# Fitting a helical minibinder to a PaaI family thioesterase

How can a small helical protein grip a surface made largely of loops, where greasy side chains, exposed backbone and charges of both signs lie close together? It has to cover the nonpolar patches while compensating any polar group it takes away from water. This is the problem posed by our site on a PaaI family thioesterase from Corynebacterium massiliense.

Target sequence: MDTANHSATVNPAGKDTPPRSLTQLLQAAHQRDLNRDELAAVNAASTGLEALLGVRWTYLGPREARAEVELTGQLHQPFGATHGGTYAALAETVGSAASVAAAGRPMVGVNNSTDFLRPTSDGVLEARAVPCHLGRRTHLWEVTLTHDGRVVAVSRLRTMALDG

Starting binder, 67 residues: SEVKKQMVKIVARGLDEEWSPEEVARELAELVRANPGATESELEAARYWAEWYAENGPELIRRQRRL

The predicted pose of the binder on its target:
């Protein structure tokens, strides 16, 4: 990975190296809040459901994560509003990454309880995960979803360590 | 569709402005009248949203007031 304008430059951390894995980026997020280049790398590593939803990470660190999606028709339920599953999926994505970053080790979701408070249809849906409880083996995260400055959904995500 | 998105915006505005179910139903009916080419799916959506708001709007407004 090369920015064509810097071929003679001594390698600044991460600039001319191969793309970092999501595991490496989450380990960095365990140590400190990710910088702009690291967030871009997380977004570039997007696969699966995150890529399908179009999740864009805007903040990731050991005690907080934020991301957003642009709401389009493919994310709607039949009557034109954002599908409830979109809210739950974004909440799961953001809360799970926050949990791994906070713990510095693999964590899995074991419950996602999402309350839908207001319908949305277009624009940008934002999610912010903050911890309620960070135990040795279990976490509880609150994910608040907002749209146009209004809270539109709230999720509680419980996670558990994969390893002992 | 664009018309269904406008219905969702009417409902969301009703929650913000604390409109009665009757006011939301009226706004949805006006939107449908303004779109004489509305599809059957869009007409169904208008009925759906009017019923949804009558069933859920008042409680969501009460929850907002308590927060």
């Amino acid at each position: 990975m090369d920015t064509a304008n810097h071929s003679a430059t001594v390698n600044p951390a991460g600039k001319d190296t191969p793309p970092r894995s999501l595991t490496q980026l989450l380990q960095a997020a365990h140590q400190r809040d990710l910088n702009r280049d690291e967030l871009a790398a997380v977004n570039a590593a997007s696969t699966g459901l995150e890529a399908l939803l179009g999740v864009r990470w805007t903040y990731l660190g050991p005690r907080e994560a934020r991301a957003e999606v642009e709401l389009t028709g493919q994310l709607h339920q039949p009557f034109g509003a954002t599908h409830g599953g979109t809210y739950a999926a974004l909440a799961e994505t953001v809360g799970s990454a926050a949990s791994v970053a906070a713990a510095g080790r693999p964590m899995v979701g074991v419950n996602n309880s999402t309350d839908f408070l207001r319908p949305t249809s277009d624009g940008v849906l934002e999610a912010r995960a903050v911890p309620c409880h960070l135990g040795r083996r279990t976490h509880l995260w609150e994910v608040t979803l907002t749209h146009d400055g209004r809270v539109v959904a709230v999720s509680r995500l419980r996670t558990m360590a994969l390893d002992g | 569709s664009e018309v269904k998105k406008q219905m969702v915006k009417i409902v969301a505005r009703g929650l913000d402005e604390e409109w009665s179910p009757e006011e939301v139903a009226r706004e949805l009916a006006e939107l449908v009248r303004a779109n004489p080419g509305a599809t059957e799916s869009e007409l169904e959506a208008a009925r759906y949203w009017a019923e949804w708001y009558a069933e859920n709007g008042p409680e969501l407004i009460r929850r907002q007031r308590r927060l």

All structures here are computed, and every effect on binding comes from a calculation on the interface rather than an experiment.

The binder's first helix runs past the target's Pro78 to Ala81 loop and its Arg118 to Asp122 loop. The third helix meets the target's Phe79, Pro119 and Leu117. Each round starts from the best design so far, and replacements are always in the binder.

## 1. Leu15Asp

Q: Leu15, in the first helix, rests against the target's Arg118. Is Leu15Asp a predicted downgrade from the starting design?

A: Yes, a downgrade. Aspartate forms a salt bridge with Arg118, but the binder's Leu60 loses the target's Leu117. An exposed ion pair may not repay the loss of nonpolar contact.

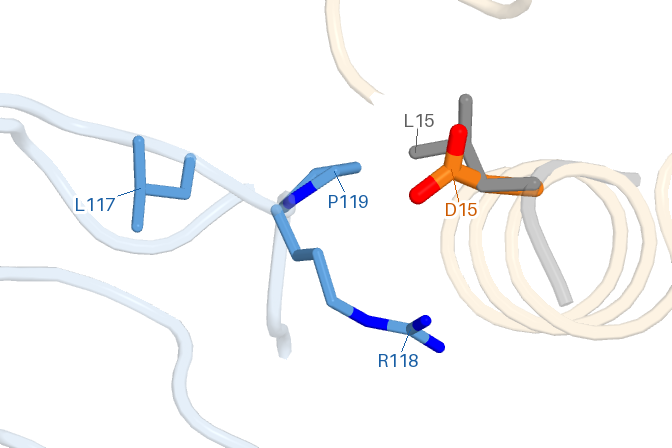
Leu15Asp near the target's Leu117, Arg118 and Pro119, with the old side chain gray, the new one orange and target residues blue. Here and below, any dashes link polar atoms that lie close in one sampled model; the text counts only contacts that most of the models share.

## 2. Tyr48Ser and Leu60Ile

Q: In the third helix, Tyr48 lies against the target's Phe79 and Leu60 against its Leu117. Would a variant with Tyr48Ser and Leu60Ile be preferred for engaging the target?

A: No, the starting design is predicted to bind better. Serine still reaches Phe79, but isoleucine only grazes Leu117 and Arg118. Either replacement could be thinning the hydrophobic contact.

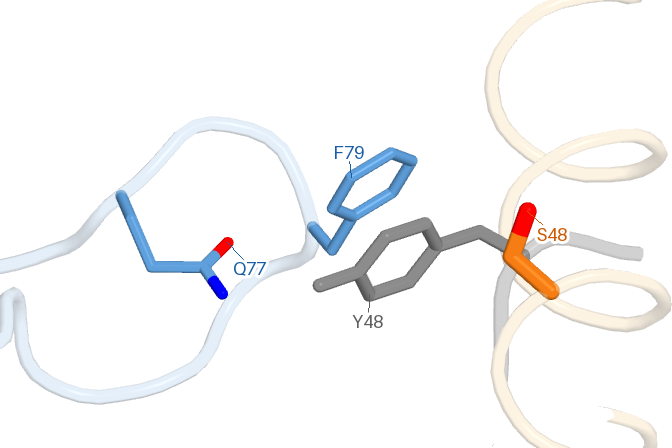
Tyr48Ser beside the target's Gln77 and Phe79.

## 3. Gln64Arg

Q: Gln64, late in the third helix, just brushes the target's Arg118. Does Gln64Arg favour or disfavour complex formation?

A: The model favours it, and Arg64 is carried forward. Arginine lies along the target's Leu117 and hydrogen-bonds to its backbone, while the binder's Ala12 gains contact with Arg118. These gains apparently outweigh the nearby like charges of the target's Arg118 and Arg150.

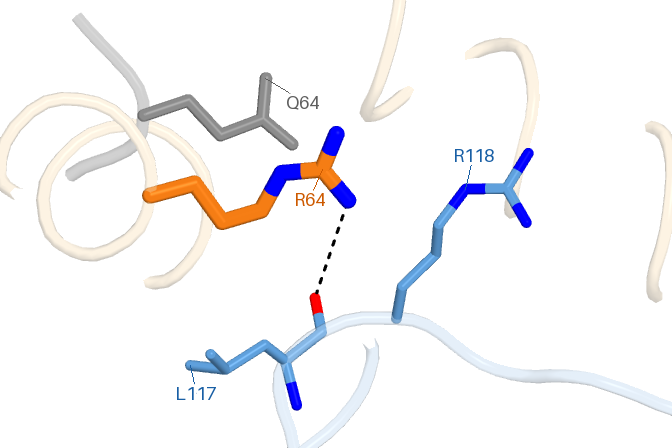
Gln64Arg beside the target's Leu117 and Arg118.

## 4. Asp16Glu

Q: Asp16, in the first helix, forms salt bridges with the target's Arg118 and Arg150. Is Asp16Glu a stronger binder than the best design so far, or a weaker one?

A: A weaker one, by prediction. Both bridges survive, but the binder's Arg64 loses its hydrogen bond, and Ala12 and Glu44 lose their target contacts. The extra methylene may shift how the binder sits.

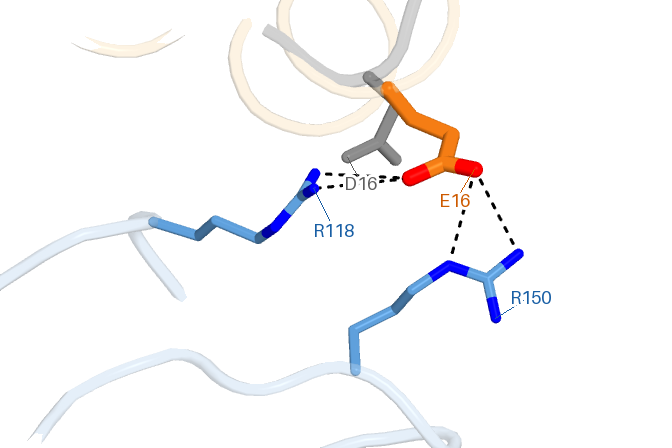
Asp16Glu with the target's Arg118 and Arg150.

## 5. Ala12Val

Q: Ala12, a turn earlier, touches the target's Arg118. Should Ala12Val be considered a downgrade?

A: Yes, a computed downgrade. Valine meets the target's Pro119 instead. The binder's Trp52 also gains that proline, but Val11 loses it, and Lys4 and Asp16 each give up some contact. Added bulk seems to disturb the first helix's fit.

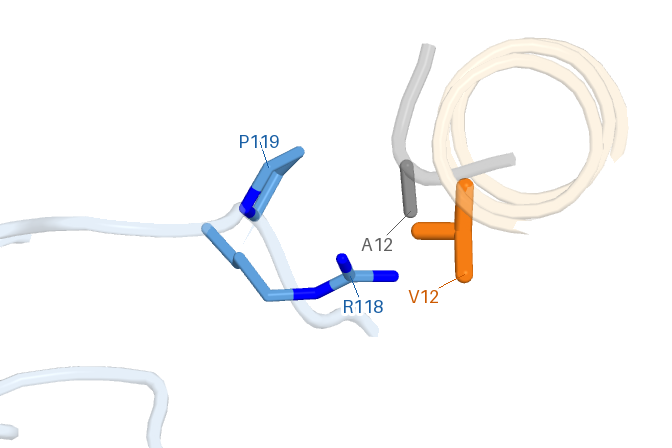
Ala12Val beside the target's Arg118 and Pro119.

## 6. Ala45Gln

Q: Ala45, in the third helix, sits against the target's Phe79. Would Ala45Gln be preferred?

A: No, the best design so far is predicted to bind far better. Glutamine hydrogen-bonds to the Phe79 backbone, but the binder's Lys4 loses its bond to the target's Pro78 backbone and its contacts with Phe79 and Gly80. The larger residue probably crowds the lysine out.

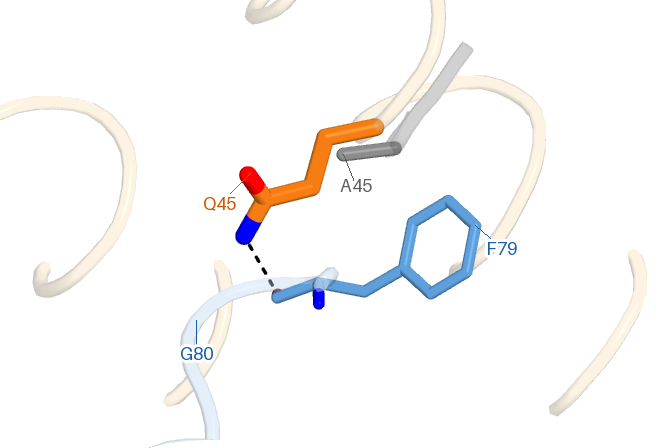
Ala45Gln beside the target's Phe79 and Gly80.

## 7. Lys4Arg

Q: Lys4, early in the first helix, hydrogen-bonds to the target's Pro78 backbone and lies across Phe79 and Gly80. Is complex formation favoured or disfavoured by Lys4Arg?

A: Disfavoured, in the model. Arginine keeps the charge and the contacts with Phe79 and Gly80, but misses the hydrogen bond. Lysine's reach and compact tip may suit that backbone carbonyl better.

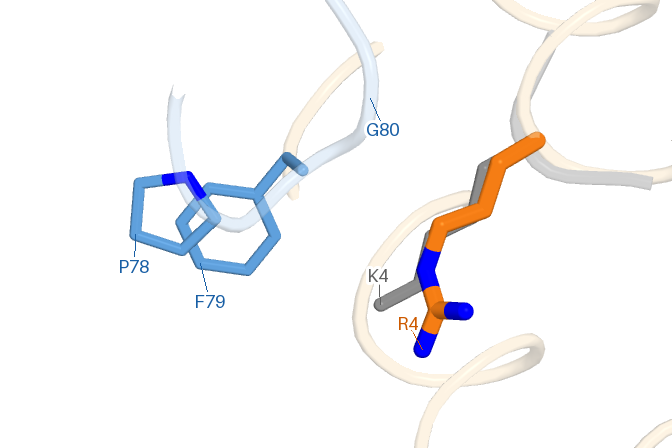
Lys4Arg at the target's Pro78, Phe79 and Gly80.

## 8. Lys5Asp and Lys9His

Q: In the same helix, Lys5 touches the target's Ser121 and Lys9 forms a salt bridge with its Asp122. Do Lys5Asp and Lys9His together make a stronger binder or a weaker one?

A: A weaker one is predicted. Histidine offers Asp122 a hydrogen bond in place of the bridge, and the new aspartate brings a like charge close to it. Both could hurt, and their effects cannot be separated.

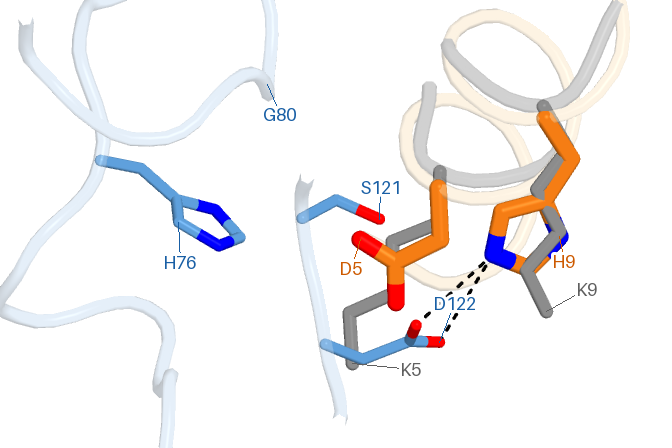
Lys5Asp and Lys9His near the target's His76, Gly80, Ser121 and Asp122.

## 9. Lys5Ser and Pro21Ala

Q: Lys5 still meets the target's Ser121, while Pro21, in the second helix, has no lasting target contact. Are Lys5Ser and Pro21Ala together a downgrade?

A: No, a predicted upgrade, and both are kept. Serine only skims Ser121 and Asp122, and alanine stays clear of the target. The contacts do not explain the gain, and neither replacement can be credited alone.

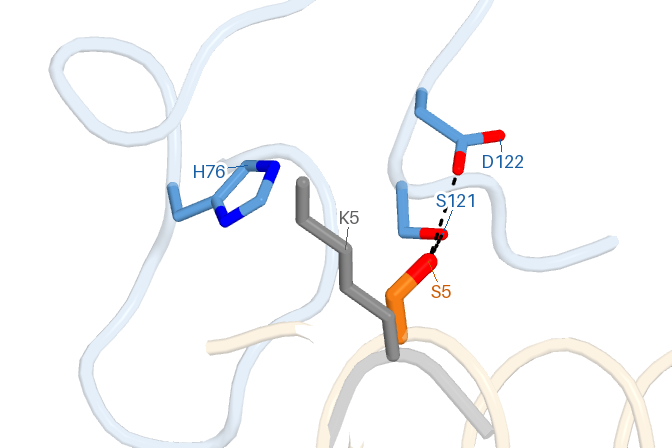
Lys5Ser near the target's His76, Ser121 and Asp122.

## 10. Lys4Asn and Ser5Asn

Q: Lys4 holds the target's Pro78 backbone, while Ser5 lightly touches its Ser121 and Asp122. Would Lys4Asn with Ser5Asn be preferred?

A: No, the best design so far is expected to bind better. Both asparagines make only glancing contacts, and the bond to Pro78 disappears. Asn4 is plausibly too short, though Asn5 may share responsibility.

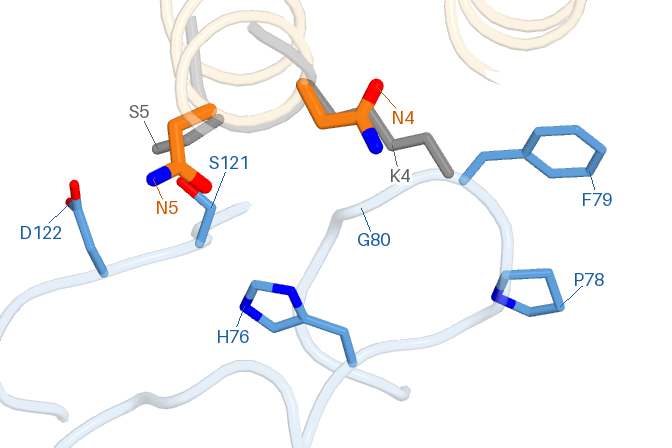
Lys4Asn and Ser5Asn near the target's His76, Pro78 to Gly80, Ser121 and Asp122.

## 11. Arg63Lys and Arg64Gln

Q: In the third helix, Arg63 touches the target's Leu117, while Arg64 bonds to that residue's backbone and lies against both it and Arg118. Do Arg63Lys and Arg64Gln favour or disfavour the complex?

A: They disfavour it, by calculation. Lysine scarcely reaches Leu117, and glutamine bonds to the target's Val151 backbone instead. Poorer coverage of Leu117 and Arg118 by this pair is a likely cause.

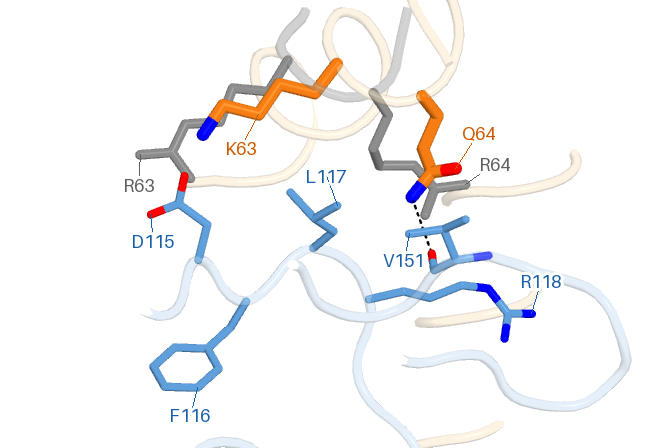
Arg63Lys and Arg64Gln beside the target's Asp115 to Arg118 and Val151.

## 12. Lys4Tyr

Q: Lys4 remains bonded to the target's Pro78 backbone, alongside Phe79 and Gly80. Is Lys4Tyr a stronger binder or a weaker one?

A: A far weaker one, in the prediction. The ring contacts Phe79 and Gly80, but the hydrogen bond is gone, as it was with arginine and asparagine. Aromatic contact appears unable to replace the lysine's amine.

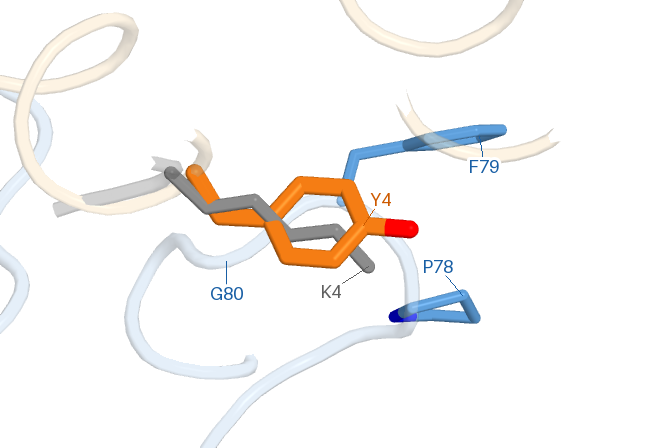
Lys4Tyr at the target's Pro78, Phe79 and Gly80.

## 13. Arg64Leu

Q: Arg64 bonds to the target's Leu117 backbone and rests against Leu117 and the like-charged Arg118. Should Arg64Leu be considered a downgrade?

A: No, a computed upgrade, and Leu64 is carried forward. Leucine gives up the bond but lies against Arg118, which the binder's Leu15 also regains. It probably supplies the close contact that glutamine lacked, without arginine's repulsion.

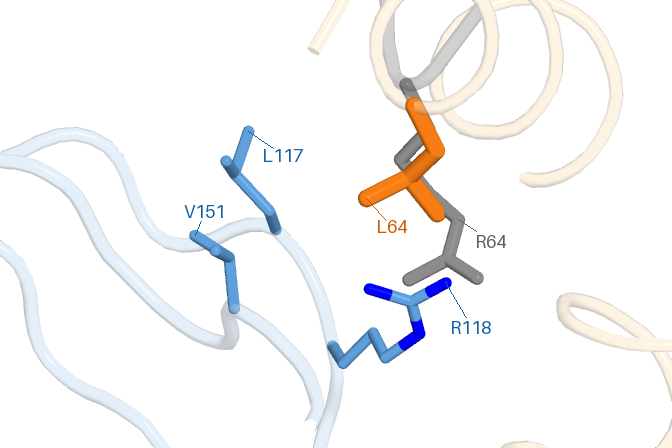
Arg64Leu near the target's Leu117, Arg118 and Val151.

## 14. Arg63Lys and Leu64Met

Q: Arg63 now forms a salt bridge with the target's Asp115 and touches Leu117, while Leu64 covers the target's Arg118. Would Arg63Lys with Leu64Met be preferred?

A: No, the best design so far binds better in the model. Lysine keeps the bridge, while methionine turns to Leu117. Leaving Arg118 may be the cost, but the lysine could also contribute.

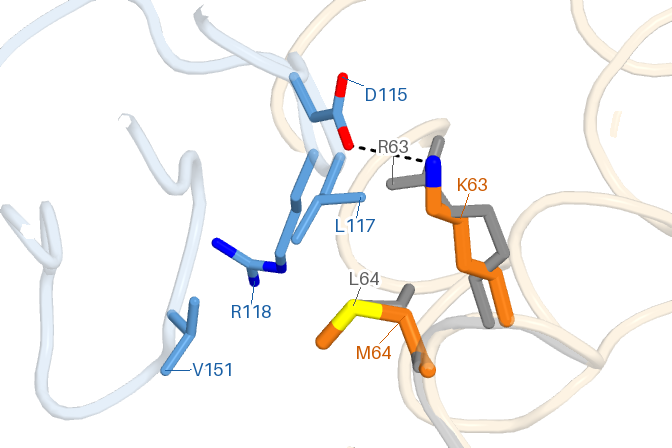
Arg63Lys and Leu64Met near the target's Asp115, Leu117, Arg118 and Val151.

## 15. Ser5Trp

Q: Ser5 makes only faint contact with the target's His76 and Ser121. Is complex formation favoured or disfavoured by Ser5Trp?

A: It is predicted to be disfavoured. Tryptophan hydrogen-bonds to His76 and spreads over it, Gly80, Ser121 and Asp122, while the binder's Lys4 loses Gly80. Covering so polar a patch may cost more than it returns.

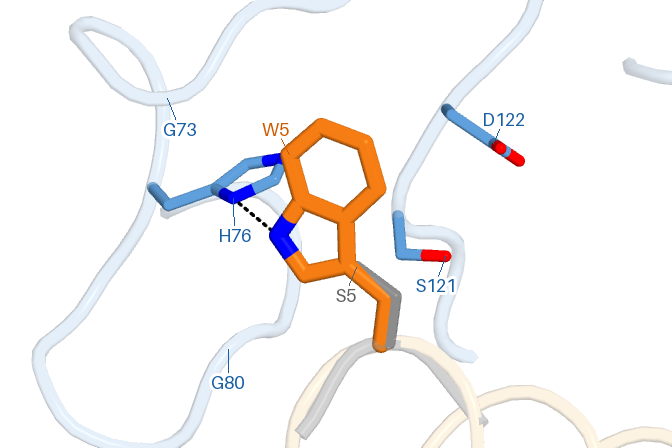
Ser5Trp among the target's Gly73, His76, Gly80, Ser121 and Asp122.

## 16. Tyr48Ser

Q: Tyr48 still lies against the target's Phe79. Made alone, does Tyr48Ser give a stronger binder or a weaker one?

A: A far weaker one is computed. Serine touches Phe79, but the binder's Glu44 loses that residue and Trp49 loses the target's Pro119. The tyrosine ring probably both covers Phe79 and steadies its neighbours, which may also account for round 2.

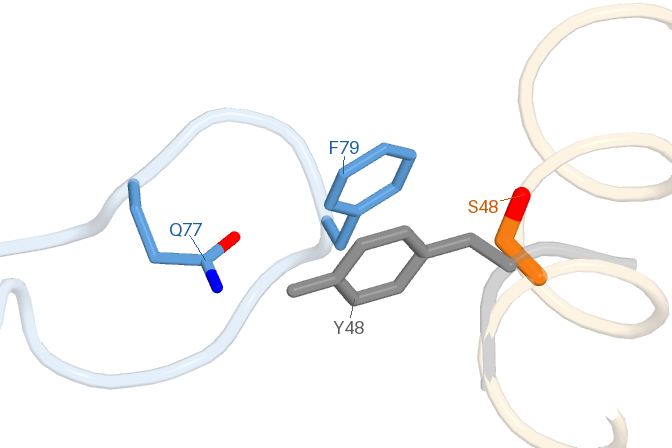
Tyr48Ser with the target's Gln77 and Phe79.

## 17. Ala12Phe

Q: Ala12 now just grazes the target's Pro119. Is Ala12Phe a downgrade?

A: Yes, a predicted downgrade, although the ring reaches the target's Arg118, His147 and Arg150. These added contacts do not explain the loss. Together with valine, the result suggests that this position suits a small residue.

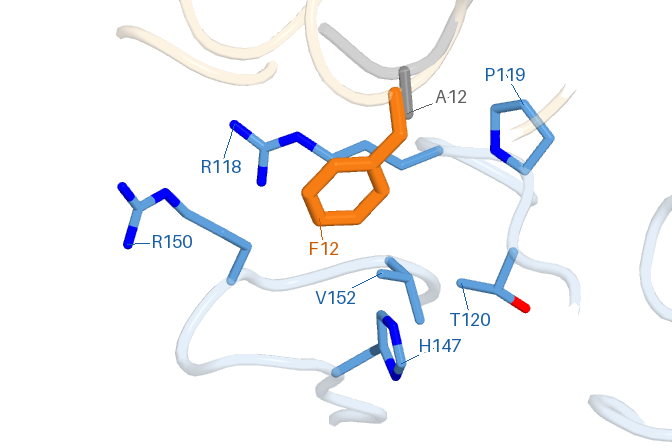
Ala12Phe near the target's Arg118 to Thr120, His147, Arg150 and Val152.

## 18. Arg63Asp

Q: Arg63 pairs with the target's Asp115 and leans on its Leu117. Would Arg63Asp be preferred?

A: No, the best design so far is expected to bind better. Aspartate hardly reaches Leu117 and cannot form a salt bridge with Asp115. Both length and positive charge seem useful here.

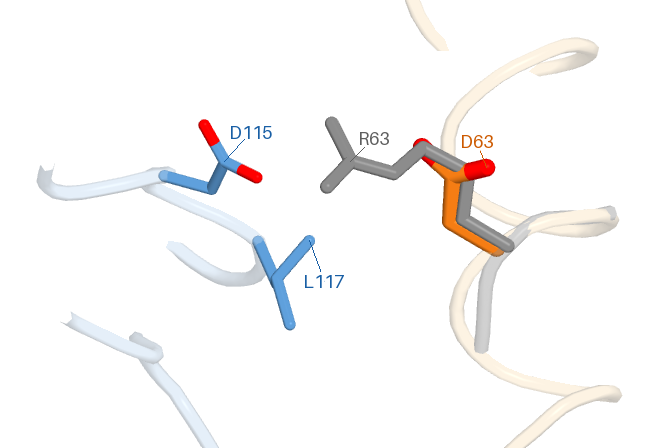
Arg63Asp beside the target's Asp115 and Leu117.

## What this target wants

The best design overall comes from round 13. It differs from the start by Lys5Ser, Pro21Ala and Gln64Leu, and is predicted to bind far better, with a confidently modelled interface.

Final binder: SEVKSQMVKIVARGLDEEWSAEEVARELAELVRANPGATESELEAARYWAEWYAENGPELIRRLRRL

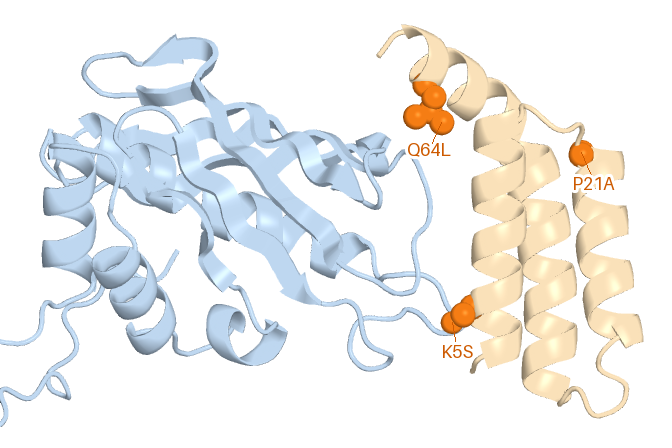
The final complex, with the target pale blue, the binder pale orange and the side chains that differ from the start as orange spheres.

Around the target's Phe79, the predictions favour a lysine at binder position 4 to reach the Pro78 backbone, a small alanine at 45 and an aromatic ring at 48. The binder's Trp49 bonds to the Phe79 backbone, and joins Val8 and Val11 against the target's Pro119, although none of these three was varied.

Around the target's Arg118, they favour leucines at binder positions 15 and 64, alanine at 12, and a short acid at 16 that also pairs with Arg150. The binder's Lys9 and Arg63 answer the target's Asp122 and Asp115, while Leu60 and Leu67 cover its Leu117 and Val151. Serine at 5 and alanine at 21 are supported only as a pair.

The predictions argue against added bulk at binder positions 5, 12 and 45, an acid at 15 or 63, and the loss of Lys4 or Tyr48. A new hydrogen bond or salt bridge should always be weighed against the contacts it displaces.